The target was a CYTH domain-containing protein from Spirochaetota, or possibly one domain of it: MQNPEYSHNLEIELKARVQQREEVESRLSSFMHYIGPINKLDEYWEVSNARLGDFGGFRFRVRHELASTTITFKEKTFDGDVEINHEFEFSVNGEPAFKAFIEKMHAHLIYQKQKRGTRWEDGTGLVAEVVEVSSLGLFLEVECIGDSRVTLQQEEAKSRLYRVIDQCGISRSALEPRPYSQLLGY

The starting design was a minibinder of 66 residues: EDEESDEEMKQIAKHFMKIIDAIMDHKDDSDDDDDDDGDDDDGVDVDVRALKALKELLEEILEEME

The site was a largely hydrophobic surface. The target's strands supplied F58, F60, I71, F73, F88 and F90, and an adjoining helix added F101 and M105. The binder's first helix lay across this surface, its second ran past the target's L52, F55 and M105, and an acidic loop joined the two. Nothing was measured in a laboratory: every structure and every effect was computed. Each variant was compared with the best design up to that point, which I will call the parent.

We begin with I20->L, D40->E and D41->Y, which together appeared neutral for predicted binding. The binder's L20 settled against the target's F58, which isoleucine had only grazed. In the loop, positions 40 and 41 lost their steady contacts, and both salt bridges to the target's K76 disappeared. Either those bridges were worth little, or the extra packing offset them. The starting design remained the parent.

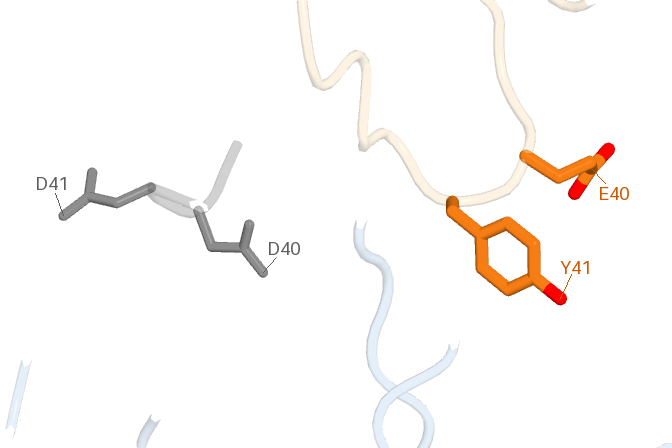
D41->Y and D40->E, with the old binder laid onto the new pose, old side chains gray and new ones orange; target residues are blue in these close-ups, but none was near enough to draw here. The close-ups each come from a single predicted structure, whose polar contacts are dashed; the text goes by what most predictions agree on, which may be fewer bonds.

D41->E with D42->N yielded a binder predicted to grip just as firmly as the parent. The binder's D41 gave up a backbone hydrogen bond with the target's R59, and the uncharged N42 could not keep the salt bridge to the target's K76. Nothing substantial replaced them, suggesting that this part of the loop contributed little.

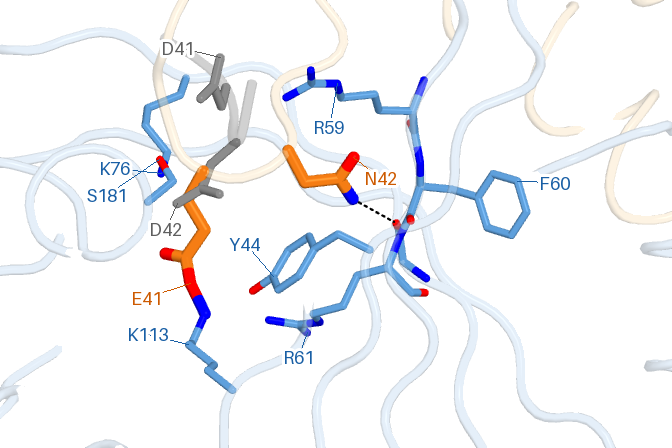
D42->N and D41->E, with target residues including R59, K76 and S181.

From D42->E and V44->I, no effect on affinity was expected. The longer E42 paired with the target's K113 instead of K76, but also approached the like charge of E83. The binder's I44 reached the target's F58 and F73 and formed a backbone hydrogen bond with K74. These new contacts brought no net gain, and the parent stayed.

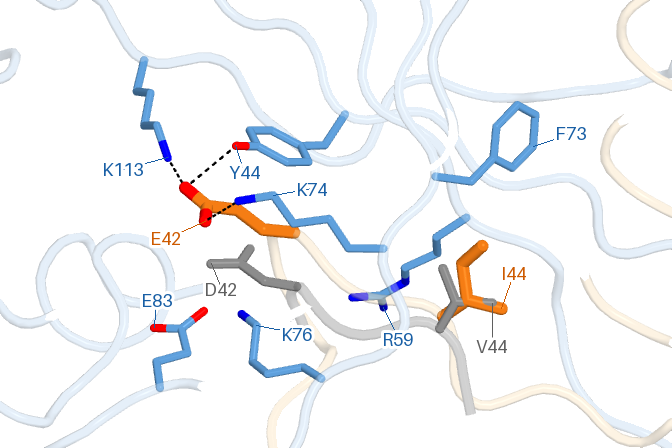
D42->E and V44->I, with target residues including F73, K74, K76, E83 and K113.

The combination of D42->Q, D47->F and I61->Q marked a decline in predicted affinity. Neither Q42 nor F47 found a steady partner, whereas the binder's D47 had rested on the target's F55. On the second helix, Q61 still touched the target's K104 but left M105, as did the binder's L54. Weaker hydrophobic cover of M105 may explain the decline, although the three substitutions could not be separated.

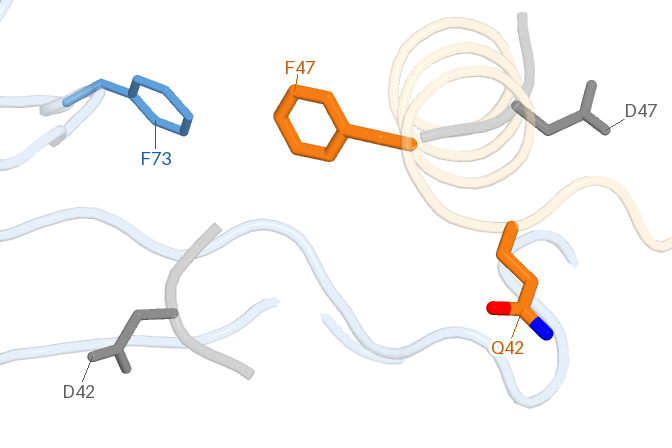
D42->Q and D47->F, with the old binder laid onto the new pose and the target's F73 drawn.

For I12->F, D40->Q and L54->Q, the computed effect on binding was null. The binder's F12 kept most of isoleucine's neighbors, the target's V92, A97, F98 and F101, but lost F90. Q40 dropped its predecessor's salt bridge, and Q54 exchanged the target's M105 for V47. Losing one contact with M105 was evidently tolerable in this combination.

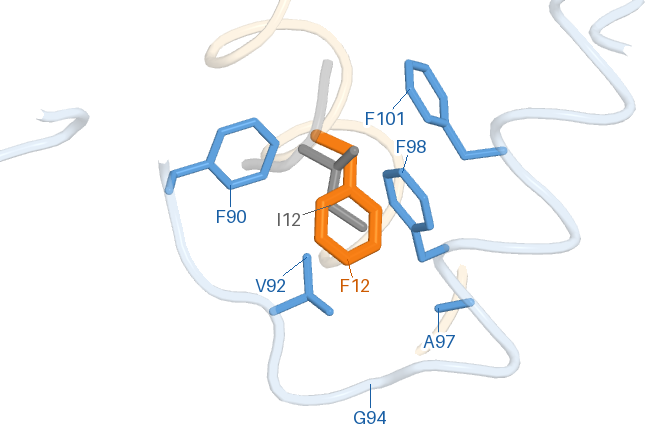
I12->F, with target residues including F90, V92, A97, F98 and F101.

With K18->I and G43->T, the predicted verdict was neutral. Isoleucine leaned on the target's Y6 much as lysine had, presumably because either can offer a hydrocarbon surface to the ring. In the binder's loop, T43 only brushed the target's K74 and K76.

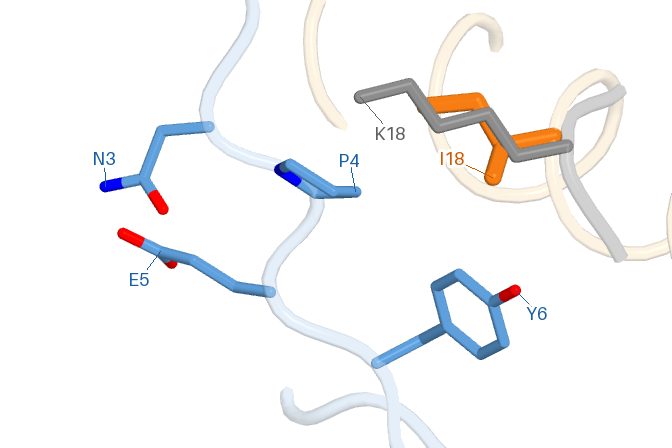
K18->I, with the target's N3, P4, E5 and Y6.

Taken together, F16->Y, A22->K and E60->L appeared to strongly disfavor binding in the prediction. The variant could not be placed reliably on the target, so only the old contacts can guide us. The binder's F16 had sat among the target's F60, I71, F90, F101 and M105, an oily pocket where a hydroxyl would probably lack a partner. But A22 had lain against the target's Y6 and F88, and E60 had paired with its R51, so those substitutions could also have cost something.

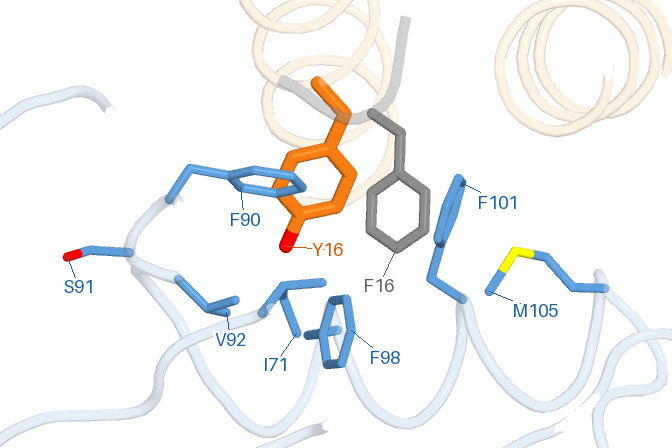
F16->Y, with target residues including I71, F90, F101 and M105.

F16->Y with L58->Y gave a binder expected to hold the target less firmly than the parent. Again the pose was uncertain. The binder's L58 had met the target's F101 and M105, so both tyrosines brought extra bulk and polarity to the same hydrophobic patch. The substitution shared with the previous variant pointed toward position 16, without isolating it.

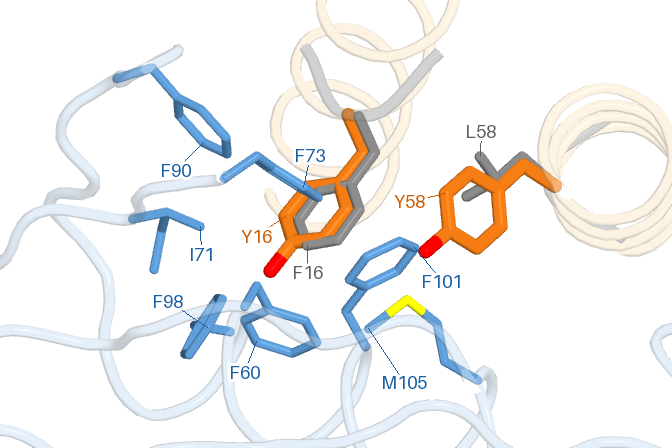
F16->Y and L58->Y, with target residues including F60, I71, F90, F101 and M105.

The predicted effect of F16->N and G43->A on affinity was severely detrimental. No dependable pose emerged. The binder's G43 had scarcely met the target and had already tolerated threonine, so the likelier cause was the small, polar asparagine, poorly suited to filling a pocket lined with aromatic rings.

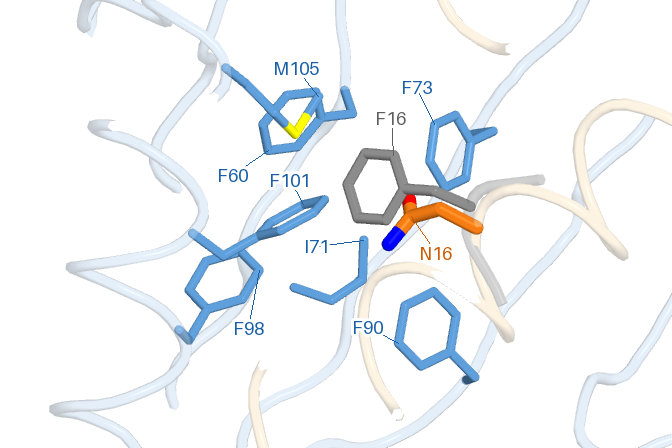
F16->N, with target residues including F60, I71, F90, F101 and M105.

S5->T with I19->M brought an improvement in predicted affinity over the parent. The binder's T5 rested on the target's A97, which serine had hardly reached. M19 kept the target's F88 and F90 and traded Y6 for F58 and I71, as though its longer, flexible chain could reach farther into the hydrophobic surface. The binder's H15 also gained a hydrogen bond to the backbone of the target's P4. Credit belonged to the pair, and this variant became the parent.

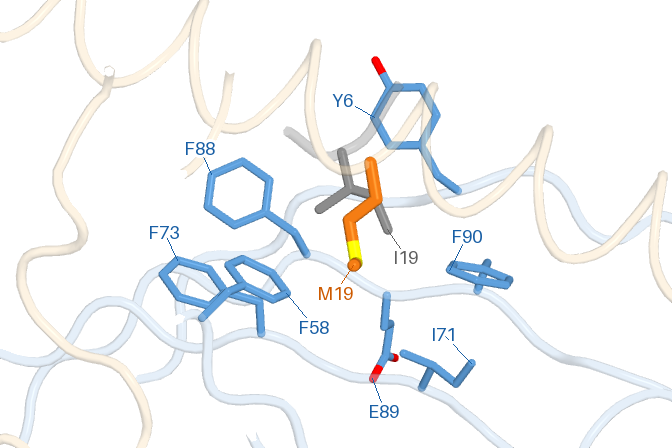
I19->M, with target residues including Y6, F58, I71, F88 and F90.

On that new parent, I12->V and A53->L had no net effect on modelled binding. The shorter V12 kept the target's F98 and F101 but let go of V92 and A97, while L53 added the target's F55. The binder's M9 and F16 picked up nearby contacts, perhaps compensating for the smaller side chain. Neither substitution was kept.

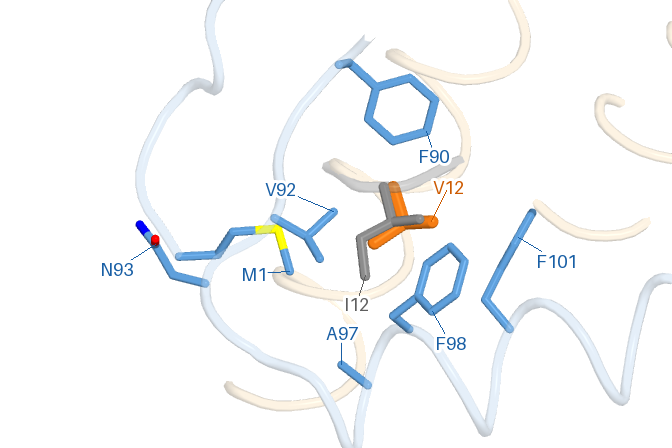
I12->V, with target residues including V92, A97, F98 and F101.

G43->R with A53->G came out neutral in the prediction. The binder's R43 donated a hydrogen bond to the backbone of the target's K76, while G53 withdrew from the target's L52 and barely reached R51. Once more, an added loop contact came without an overall gain.

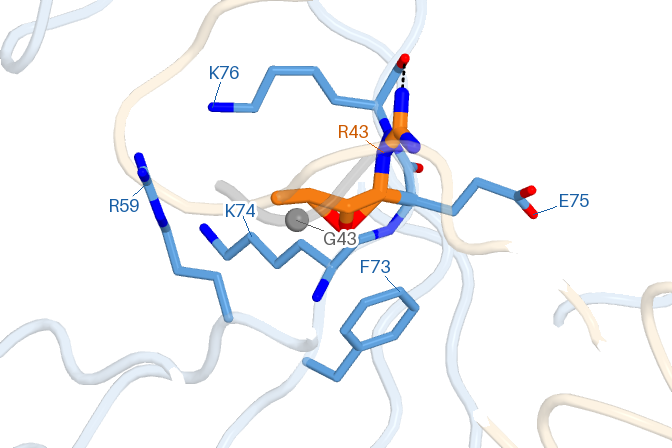
G43->R, with target residues including K74, E75 and K76.

As a pair, I12->V and E64->A appeared to leave predicted binding unchanged. Valine again retained the target's F98 and F101. Alanine removed the binder's salt bridge to the target's K104, and I would infer that this pairing at the end of the helix was dispensable, as solvent-exposed salt bridges often are.

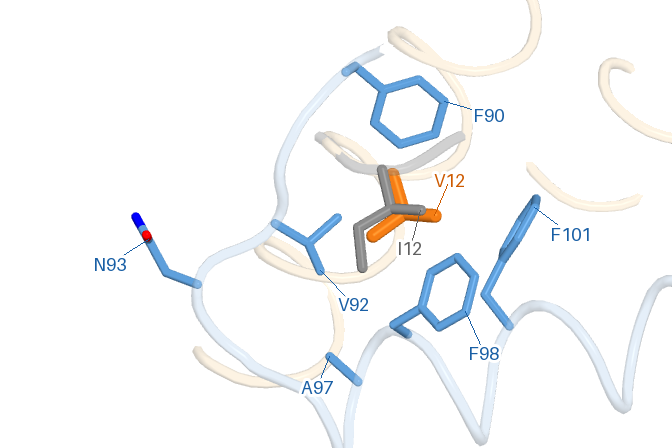
I12->V, with target residues including F90, V92, F98 and F101.

F16->N, R49->A and A50->V produced a binder predicted to grip far less firmly, with no trustworthy pose. The binder's R49 and A50 had both touched the target's F55, and disturbing them may have contributed. Still, asparagine at position 16 had now accompanied a large drop with two different sets of companions, consistent with a pocket that needed a large nonpolar occupant.

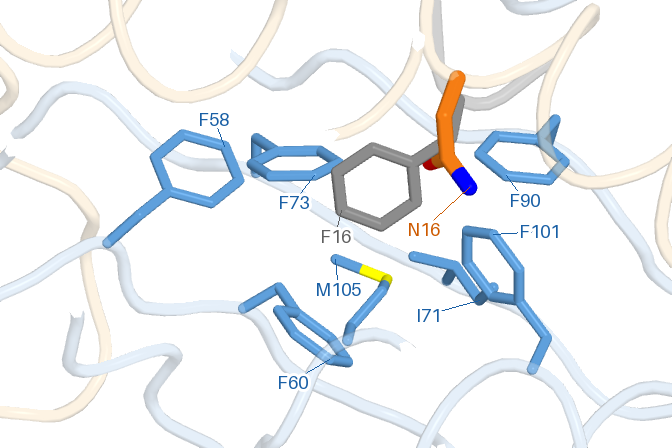
F16->N, with target residues including F58, F60, I71, F90 and F101.

For E8->N, H15->N and A22->G, the expected effect on affinity was beneficial. The binder's N8 met the target's N93. N15 lay against the target's E5 and F90, giving up histidine's hydrogen bond to P4, and G22 largely withdrew from the target's Y6 and F88. Meanwhile the binder's I12 gained F90 but lost F98, and M19 gained F73 but lost F58. Smaller side chains may have let the helix settle differently, though the contacts gave no clear explanation. All three substitutions were carried forward in the new parent.

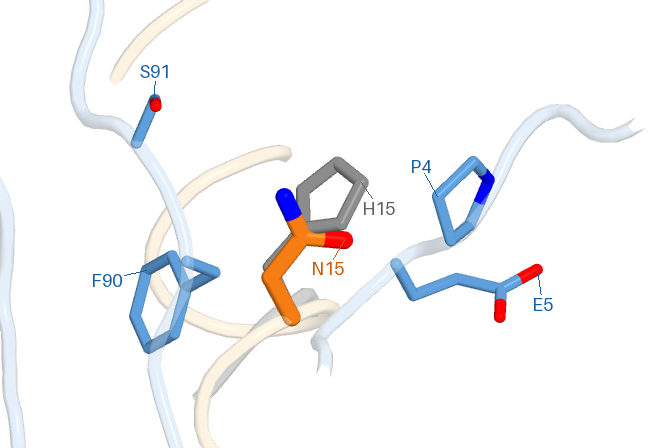
H15->N, with the target's P4, E5, F90 and S91.

M9->E, D31->K and A53->G showed no departure from that parent in predicted affinity. The binder's E9 preserved methionine's contacts with the target's A100, F101 and K104, added A97, and formed a salt bridge to K104 as the binder's E64 lost its own. That suggested a rim position, where a charged tip could be accommodated. Position 31 stayed clear of the target, and G53 made only glancing contact.

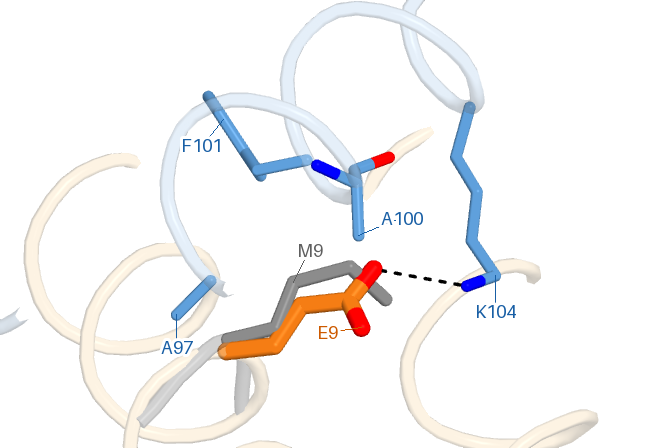
M9->E, with the target's A97, A100, F101 and K104.

The computed effect of F16->V and E56->V on binding was unfavorable. The binder's position 56 had no steady contact either way. V16 kept the target's F90 and F101 but no longer reached F58, F60, I71 or M105. Being hydrophobic was apparently not enough, since valine left much of the pocket unfilled. The parent was retained.

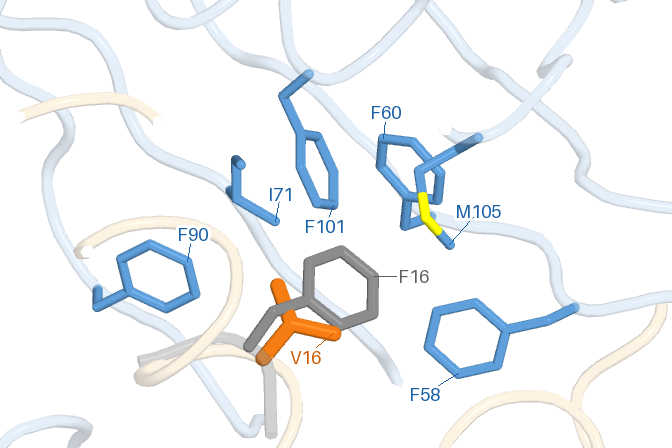
F16->V, with the target's F58, F60, I71, F90, F101 and M105.

F16->L, R49->E and L58->M were predicted to destabilize binding. The binder's E49 still touched the target's F55, and M58 still met its F101 and M105. L16, however, retained only the target's F90. The lost packing around position 16 was the most plausible cause, suggesting that even leucine could not stand in for the broad, flat ring.

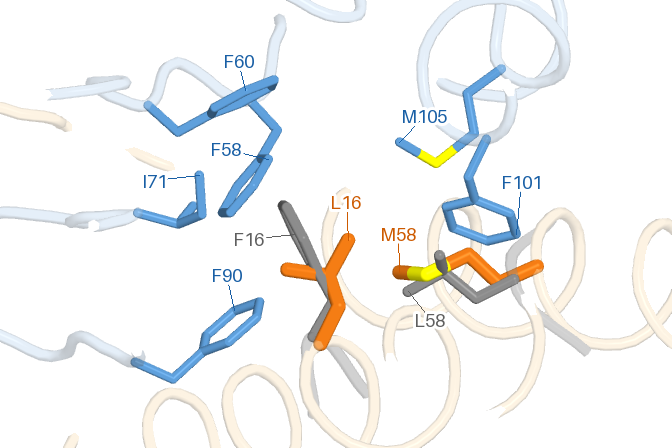
F16->L and L58->M, with the target's F58, F60, I71, F90, F101 and M105.

The best design overall therefore carried S5->T, E8->N, H15->N, I19->M and A22->G. It had a confidently modelled interface and was predicted to bind far better than the start. Its sequence was: EDEETDENMKQIAKNFMKMIDGIMDHKDDSDDDDDDDGDDDDGVDVDVRALKALKELLEEILEEME

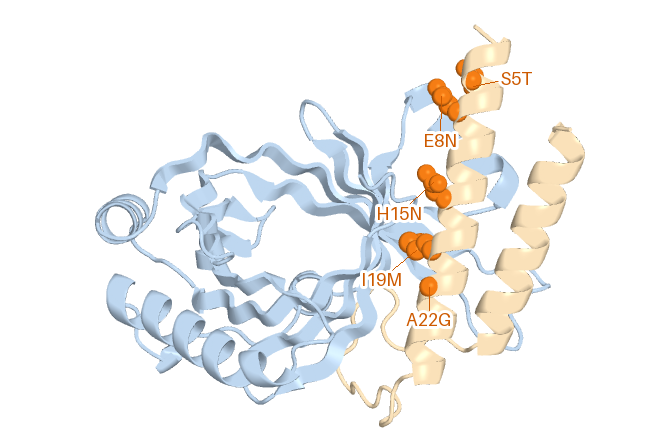
The whole final complex, with the target pale blue, the binder pale orange and the side chains that differ from the start as orange spheres.

So what did this target want? Above all, the predictions favored phenylalanine at binder position 16, in the pocket formed by the target's F58, F60, I71, F90, F101 and M105. Every variant with a smaller or more polar residue there fared worse, although each carried other substitutions too. Around that ring, they favored hydrophobic side chains: M19 and I23 over the target's aromatic strands, L58 and I61 against its M105, and isoleucine at position 12, where valine and phenylalanine were also tolerated. Along the first helix, T5 was favored together with M19, and the compact N8, N15 and G22 were favored as a group.

The predictions were largely indifferent to the loop's charges and to the salt bridge from the binder's E64. They argued against shrinking the central ring or making it polar and, more tentatively, against polar replacements at binder positions 58 and 61.